# Mutating a minibinder against a bacterial helicase ATP-binding domain-containing protein

The target was a bacterial helicase ATP-binding domain-containing protein.

Target sequence: MQERAYEKRGEPYLLIKSPPASGKSRALMFIALDKLIHQGLKQAIIVVPEKSIGASFNDEPLSRYGFEADWTVAPKWNLCNAPGEDGGKVNSVGAFLESDDKVLVCTHATFRFAVDKFGVDAFDNRLIAVDEFHHVSANPDNKLGAHLGQFIARDRVHIVAMTVTCP

Starting binder sequence: NEEDWSPEERERRIDNLEMMFFALFSYFIEDFANLPDDPSEEDRRDYRRLRELEAEFNRVMREGKSYRKLRRIVEEFKRILARR

Here is the predicted structure of the unmutated complex.
């Protein structure tokens, strides 16, 4: 399952469907690291629907599973763990974009406000990884969905989206 | 090419097009909502074409999900929105 998703990792726009509780966080980490190490992307931004899910993207020793590197997120760049409101977190996204650090984790809301503030072109040459994509696709009036459309139309980013299969 | 795909590979590639189309369609809805009350003839022409492409996408999805047709629809939809 994770191996099949990893085999398709080179595509700029990728939807990964997985059963519930199937380790999709780790699959996303493998793909994101490959894009950073081998596909020339500057940074990866992991976008989760709520703060409690952000902990799933803390450090993971992927080398134990045969990958060439471990997944690490500096504590200051997992914005789901930080106290405070989205406004201060939006400024942290801006600081991240100018930093040499590779991975940021934030909520759908924080990411949406960051795109509103900085524009889609600020994210060029980066991976946008969206967890729980079914929350976005449930309503075409969703602002995050519109931003993903702008990213695709500009065609200067990669997007990987994760969702659960509905049997 | 397409002939060589497993059913799973074909489904995955169509899934990717659906995700792209949903995102692009969401952008279209936002862009349309922000149009002035008297849009330009270029805006009117673009939006007429975008609505035609949506109808065509939905029809192809019902009638056999031809990857080639879906890809062409998504690419034209993307190209129109990229000009905006």
């Amino acid at each position: 399952m994770q191996e099949r998703a990893y085999e398709k990792r080179g595509e700029p726009y990728l939807l990964i469907k997985s059963p519930p509780a199937s380790g999709k966080s780790r699959a996303l980490m493998f793909i994101a690291l490959d894009k950073l190490i081998h596909q020339g992307l500057k940074q990866a931004i992991i976008v989760v629907p709520e703060k409690s899910i952000g902990a799933s993207f803390n450090d993971e020793p992927l080398s134990r599973y045969g990958f060439e590197a471990d997944w690490t997120v500096a504590p200051k760049w997992n914005l789901c763990n930080a106290p405070g409101e989205d406004g201060g977190k939006v400024n942290s996204v801006g600081a991240f974009l100018e930093s040499d650090d590779k991975v940021l984790v934030c909520t759908h809301a924080t990411f949406r406000f960051a795109v509103d503030k900085f524009g889609v072109d600020a994210f060029d040459n980066r991976l946008i990884a969206v967890d729980e994509f079914h929350h976005v696709s449930a309503n075409p009036d969703n602002k995050l969905g519109a931003h993903l459309g702008q990213f695709i139309a500009r065609d200067r980013v990669h997007i990987v989206a994760m969702t659960v299969t509905c049997p | 090419n397409e002939e060589d795909w497993s059913p799973e590979e074909r489904e995955r590639r169509i899934d990717n097009l659906e995700m792209m189309f949903f995102a692009l369609f969401s952008y279209f809805i936002e862009d349309f909502a922000n149009l002035p009350d008297d849009p330009s003839e270029e805006d009117r022409r673009d939006y007429r074409r975008l609505r035609e492409l949506e109808a065509e996408f939905n029809r192809v999805m019902r009638e056999g999900k031809s990857y080639r047709k879906l890809r062409r629809i998504v690419e034209e939809f993307k190209r129109i929105l990229a000009r905006r």

All structures and binding outcomes described here were computed, and none was measured.

## Trial 1: Asn16Tyr

Binder Asn16, in helix 1, touched target Leu14 and hydrogen-bonded to the backbone of target Leu15. Asn16Tyr was predicted to make a far looser binder than the starting design. The variant could not be placed reliably on the target, perhaps because the ring was too bulky beside this strand. Asn16 stayed.

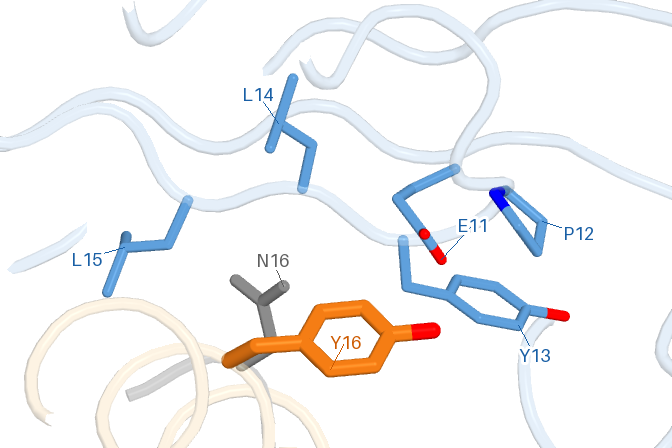
Asn16Tyr, with the old side chain gray, the new one orange, and target residues including Leu14 and Leu15 blue. Only one of the repeated predictions is pictured each time, with dashes for its possible hydrogen bonds; the text follows the consensus of the predictions, so the two can differ.

## Trial 2: Arg12Gln

Binder Arg12 lay against target Lys8, bringing like charges together. With Arg12Gln, predicted binding went up. Glutamine hydrogen-bonded to the backbone of target Leu15, and binder Ala82 gained contact with target Ala153. The neutral amide probably helped by replacing repulsion with a polar contact. This variant became the working design.

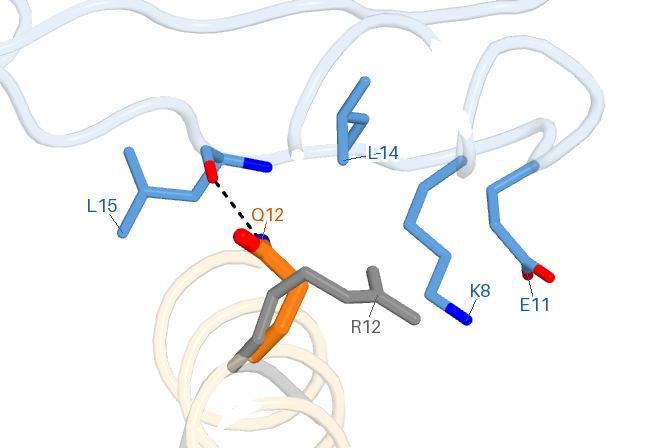
Arg12Gln with target Lys8, Glu11, Leu14 and Leu15.

## Trial 3: Tyr27Ile

Binder Tyr27 covered Ala146, Gly149, Gln150 and Ala153 on a target helix. In this binder, Tyr27Ile sharply reduced modelled binding. Isoleucine reached only Gly149 and Gln150, although binder Glu18 gained a salt bridge to target Lys17. A branched side chain probably fitted this shallow surface less well than a flat ring. Tyr27 was retained.

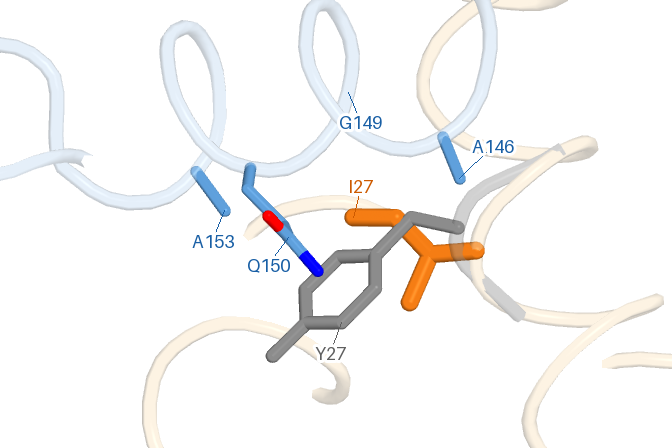
Tyr27Ile with target Ala146, Gly149, Gln150 and Ala153.

## Trial 4: Ala23His and Tyr27Leu

Binder Ala23 touched target Leu148, on the helix that binder Tyr27 also covered. The net prediction for Ala23His with Tyr27Leu was much poorer binding. No dependable bound arrangement emerged. Burying a polar histidine or losing the ring at position 27 could have been responsible, and both mutations were dropped.

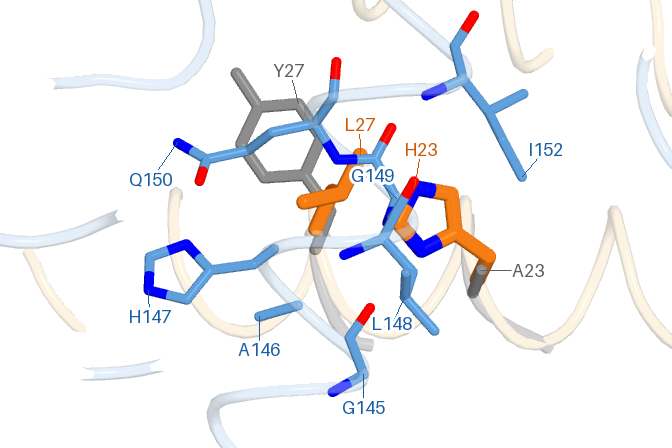
Ala23His and Tyr27Leu laid onto the earlier design's pose, with target residues including Leu148 and Gly149.

## Trial 5: Ala23Leu and Leu24Tyr

Binder Ala23 met target Leu148, while its neighbor Leu24 rested against target Gly149, Ile152 and Ala153. The Ala23Leu and Leu24Tyr variant was expected to bind far worse. Leu23 additionally reached target Phe133, Gly145 and Ile152, whereas Tyr24 no longer touched Gly149. Tyrosine may have been too large where the helices met, but this trial alone could not assign blame. The pair was rejected.

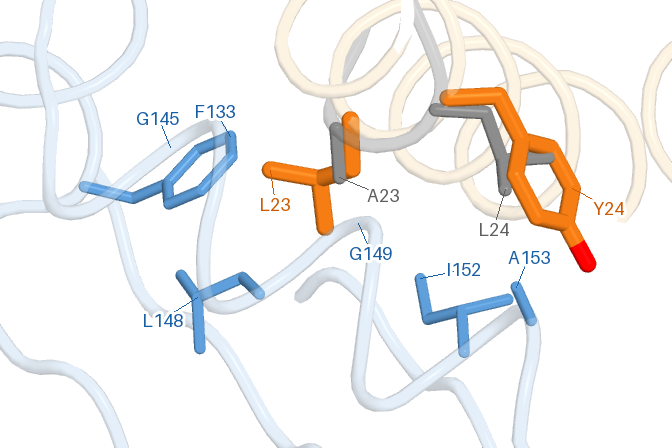
Ala23Leu and Leu24Tyr with target residues including Phe133, Leu148, Ile152 and Ala153.

## Trial 6: Ala23Leu and Glu30Asp

Binder Ala23, beside target Leu148, was next changed together with Glu30, which formed a salt bridge with target Lys143 and touched target Ala146. With Ala23Leu and Glu30Asp, computed binding improved. Leucine again contacted target Phe133, Gly145, Leu148 and Ile152, and aspartate preserved the salt bridge.

Better filling of a hydrophobic pocket was a plausible cause, although neither mutation was tested alone. The result also pointed to Tyr24 as the likely liability in trial 5. Both mutations joined Gln12 in the working design.

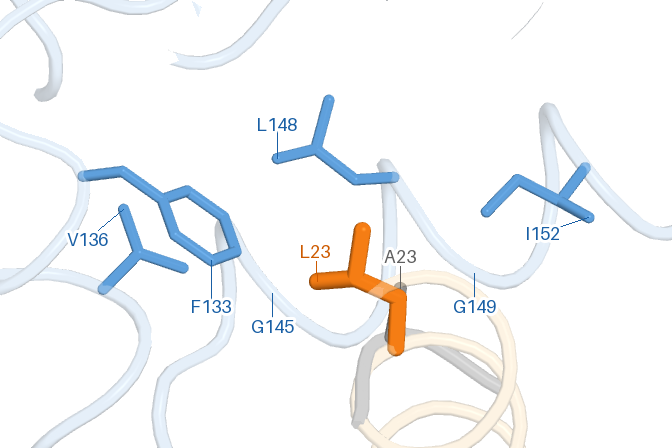
Ala23Leu with target residues including Phe133, Gly145, Leu148 and Ile152.

## Trial 7: Leu23Thr and Asp30Glu

Binder Leu23 occupied that pocket, and Asp30 paired with target Lys143. Leu23Thr with Asp30Glu was predicted to give a much looser binder than the working design. Glutamate kept the same partners, but threonine reached only target Phe133 and Leu148. This suggested that a smaller, more polar residue served the pocket poorly. Neither mutation was kept.

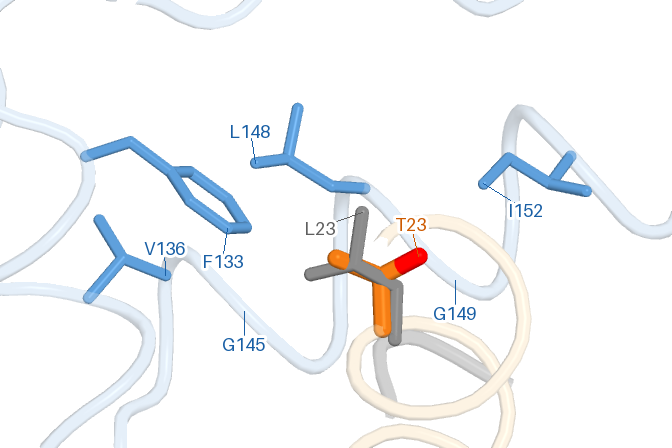
Leu23Thr with target residues including Phe133, Gly145, Leu148 and Ile152.

## Trial 8: Glu9Tyr and Tyr27His

Binder Glu9 formed a salt bridge with target Lys8, and binder Tyr27 lay over the Gly149 patch. With Glu9Tyr and Tyr27His, predicted binding stayed roughly level. Tyr9 only grazed target Glu11, and His27 touched target Gly149 and Gln150. Isoleucine had kept those same partners and fared badly, so a flat ring may have mattered more than reaching the flanking alanines. The working design was unchanged.

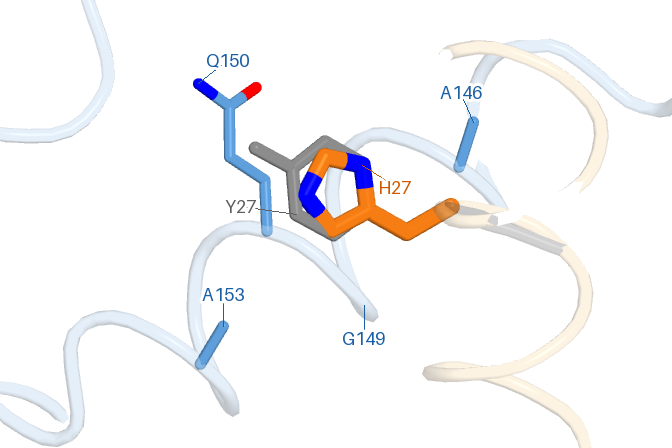
Tyr27His with target Ala146, Gly149, Gln150 and Ala153.

## Trial 9: Arg13Glu and Met19Val

Binder Arg13 paired with target Glu11 but lay near the like charge of Lys8. Binder Met19 nestled among target Tyr13, Leu14, Leu15 and Phe133. Together, Arg13Glu and Met19Val reduced modelled binding. Valine lost Tyr13 and Leu14, and binder Glu13 bridged to target Lys8 while binder Glu9 ceased to. Either the shorter hydrophobic reach or the rearranged charges could have explained the decline, and the pair was discarded.

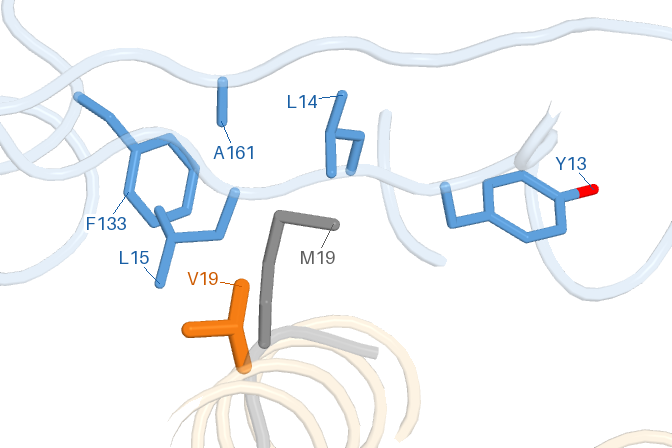
Met19Val with target Tyr13, Leu14, Leu15, Phe133 and Ala161.

## Trial 10: Glu41Asp

Binder Glu41, in helix 2, had no lasting contact with the target. The prediction for Glu41Asp was essentially unaffected binding. Aspartate kept the charge and likewise stayed off the interface, which probably explained the result. It was not adopted.

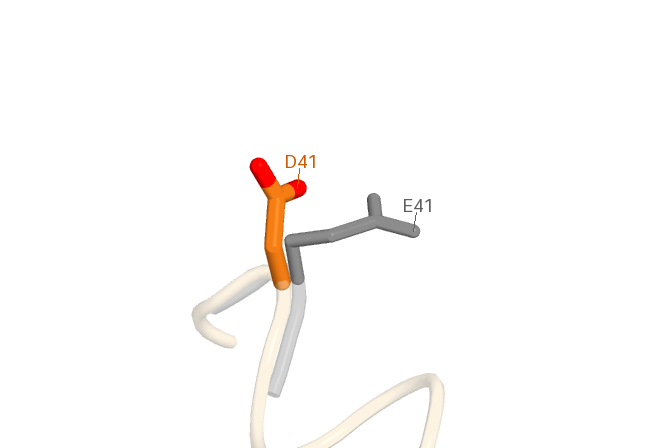
Glu41Asp, with no target residue close enough to draw.

## Trial 11: Arg13Tyr and Tyr27Trp

Binder Arg13 sat by target Lys8 and Glu11, and Tyr27 spanned the target helix from Ala146 to Ala153. The Arg13Tyr and Tyr27Trp variant was expected to bind about equally well. The new tyrosine leaned on Lys8 and Glu11, giving up both repulsion and salt bridge. Tryptophan kept all the partners of Tyr27, consistent with a preference for rings there. Neither mutation was carried forward.

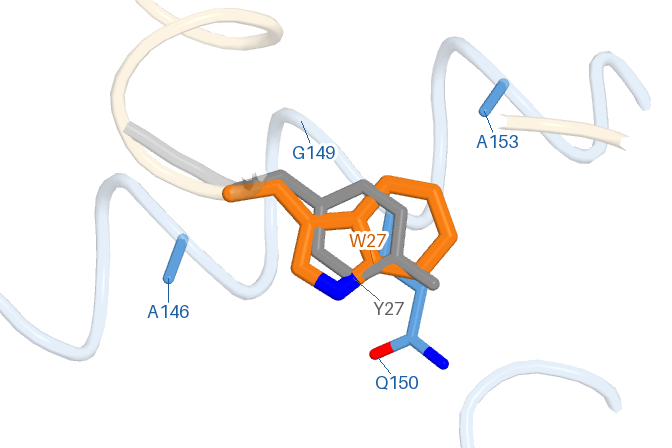
Tyr27Trp with target Ala146, Gly149, Gln150 and Ala153.

## Trial 12: Glu8Tyr and Asn16Leu

Binder Glu8 touched target Arg4, while Asn16 met target Leu14 and the Leu15 backbone. Under Glu8Tyr and Asn16Leu, computed binding was largely unaffected. Tyr8 contacted target Met1 and Arg4, and Leu16 contacted target Tyr13 and Leu14. Binder positions 12 and 16 both lost their hydrogen bonds to the strand, so bulk seemed a better explanation for trial 1 than a missing bond. The working design stood.

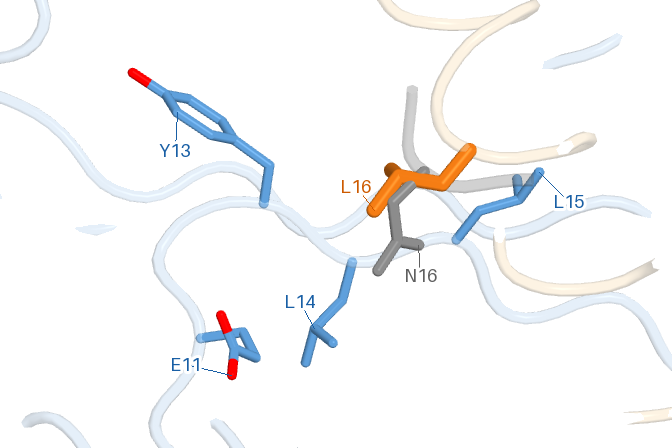
Asn16Leu with target Glu11, Tyr13, Leu14 and Leu15.

## Trial 13: Asp15Leu and Asp30Asn

Binder Asp15 and Asp30 formed salt bridges with target Lys17 and Lys143, respectively. Asp15Leu with Asp30Asn was predicted to make the binder neither appreciably tighter nor looser. Leucine lay against target Leu15 and Lys17, and asparagine hydrogen-bonded to Lys143. These contacts may have compensated for the lost charge pairs. Both aspartates stayed.

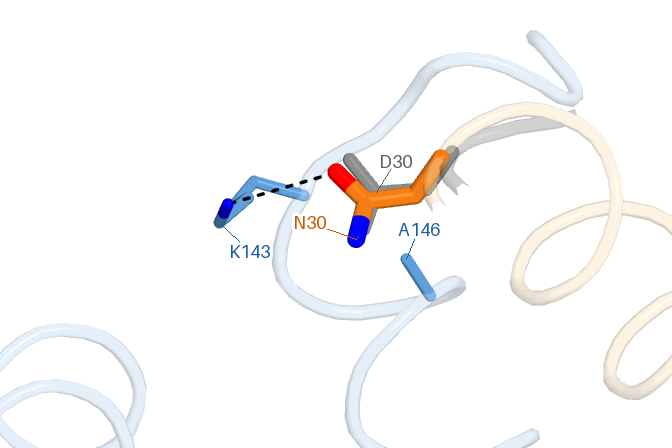
Asp30Asn with target Lys143 and Ala146.

## Trial 14: Asp31His and Glu42Gln

Neither binder Asp31, in helix 1, nor Glu42, in helix 2, touched the target consistently. With Asp31His and Glu42Gln, predicted binding rose. The new residues also lacked stable partners on the target, although binder Lys78, in helix 3, gained closer contact with target Asp155. The contacts did not clearly explain the gain; removing negative charge may have acted indirectly. Both mutations entered the working design.

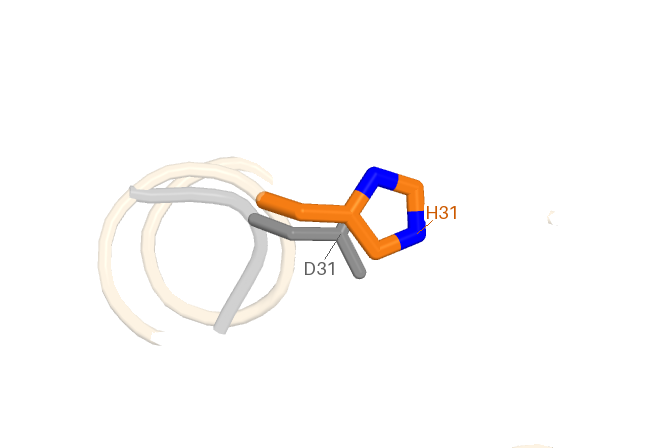
Asp31His, with no target residue near enough to show.

## Trial 15: Phe22Asn

Binder Phe22 rested against target Ser137. In this binder, Phe22Asn did not appreciably alter modelled binding. Asparagine made no persistent target contact, suggesting that the ring had contributed little. The mutation was not kept.

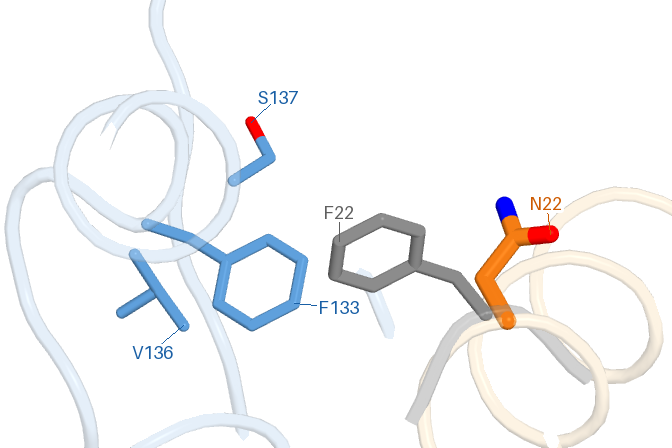
Phe22Asn with target Phe133, Val136 and Ser137.

## Trial 16: Tyr27Ile and Asn34Gln

Binder Tyr27 still covered the patch around target Gly149, while binder Asn34 had no regular target partner. The net prediction for Tyr27Ile with Asn34Gln was far poorer binding. Isoleucine again touched only target Gly149 and Gln150, and Gln34 merely brushed target Lys143. Given trial 3, loss of the ring was the likely cause. Both mutations were rejected.

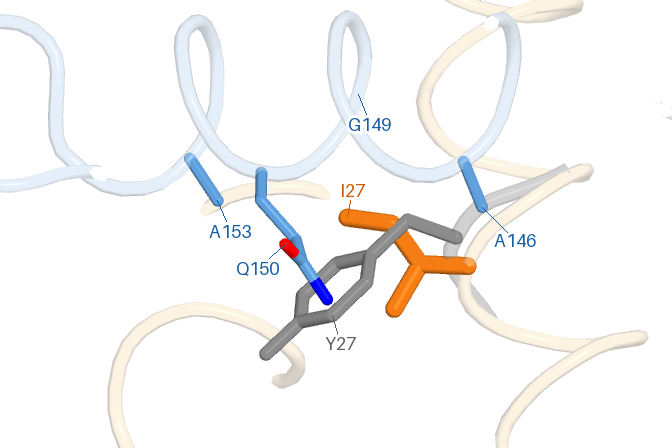
Tyr27Ile with target Ala146, Gly149, Gln150 and Ala153.

## The design with Arg12Gln, Ala23Leu, Glu30Asp, Asp31His and Glu42Gln

The best design came from trial 14. It was predicted to bind far better than the starting design, through a confidently modelled interface.

Final sequence: NEEDWSPEEREQRIDNLEMMFFLLFSYFIDHFANLPDDPSEQDRRDYRRLRELEAEFNRVMREGKSYRKLRRIVEEFKRILARR

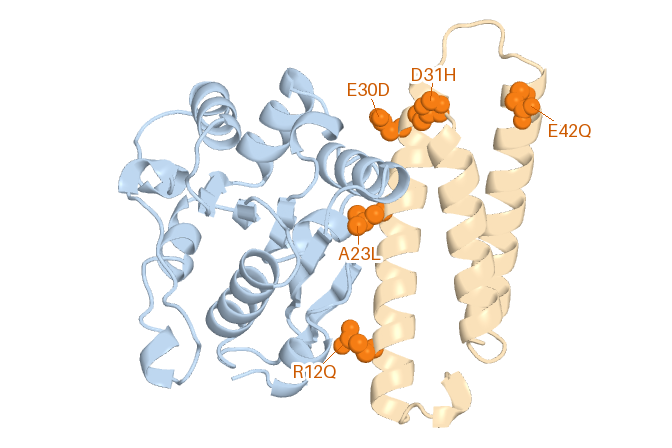
The final complex, with the target pale blue, the binder pale orange, and side chains that differ from the start as orange spheres.

## What the target wanted from a binder

Binder helix 1 carried most of the interface. At its center, the predictions favored leucine at position 23, in the pocket lined by target Phe133, Leu148 and Ile152, and a flat aromatic ring at position 27, over target Gly149. Binder Met19, Leu24 and the unvaried Met20 completed this hydrophobic face.

Around it, the predictions favored neutral glutamine over arginine at binder position 12, near target Lys8, and a medium-sized residue at position 16. Positions 15 and 30 accepted either aspartates or neutral replacements that still reached the target lysines. Replacing the acids at positions 31 and 42 helped jointly, for unclear reasons.

The clearest things to avoid were isoleucine at binder position 27 and tyrosine at 16. Variants with histidine or threonine at 23, tyrosine at 24, leucine at 27 or valine at 19 were also predicted to bind worse, although each carried a second mutation.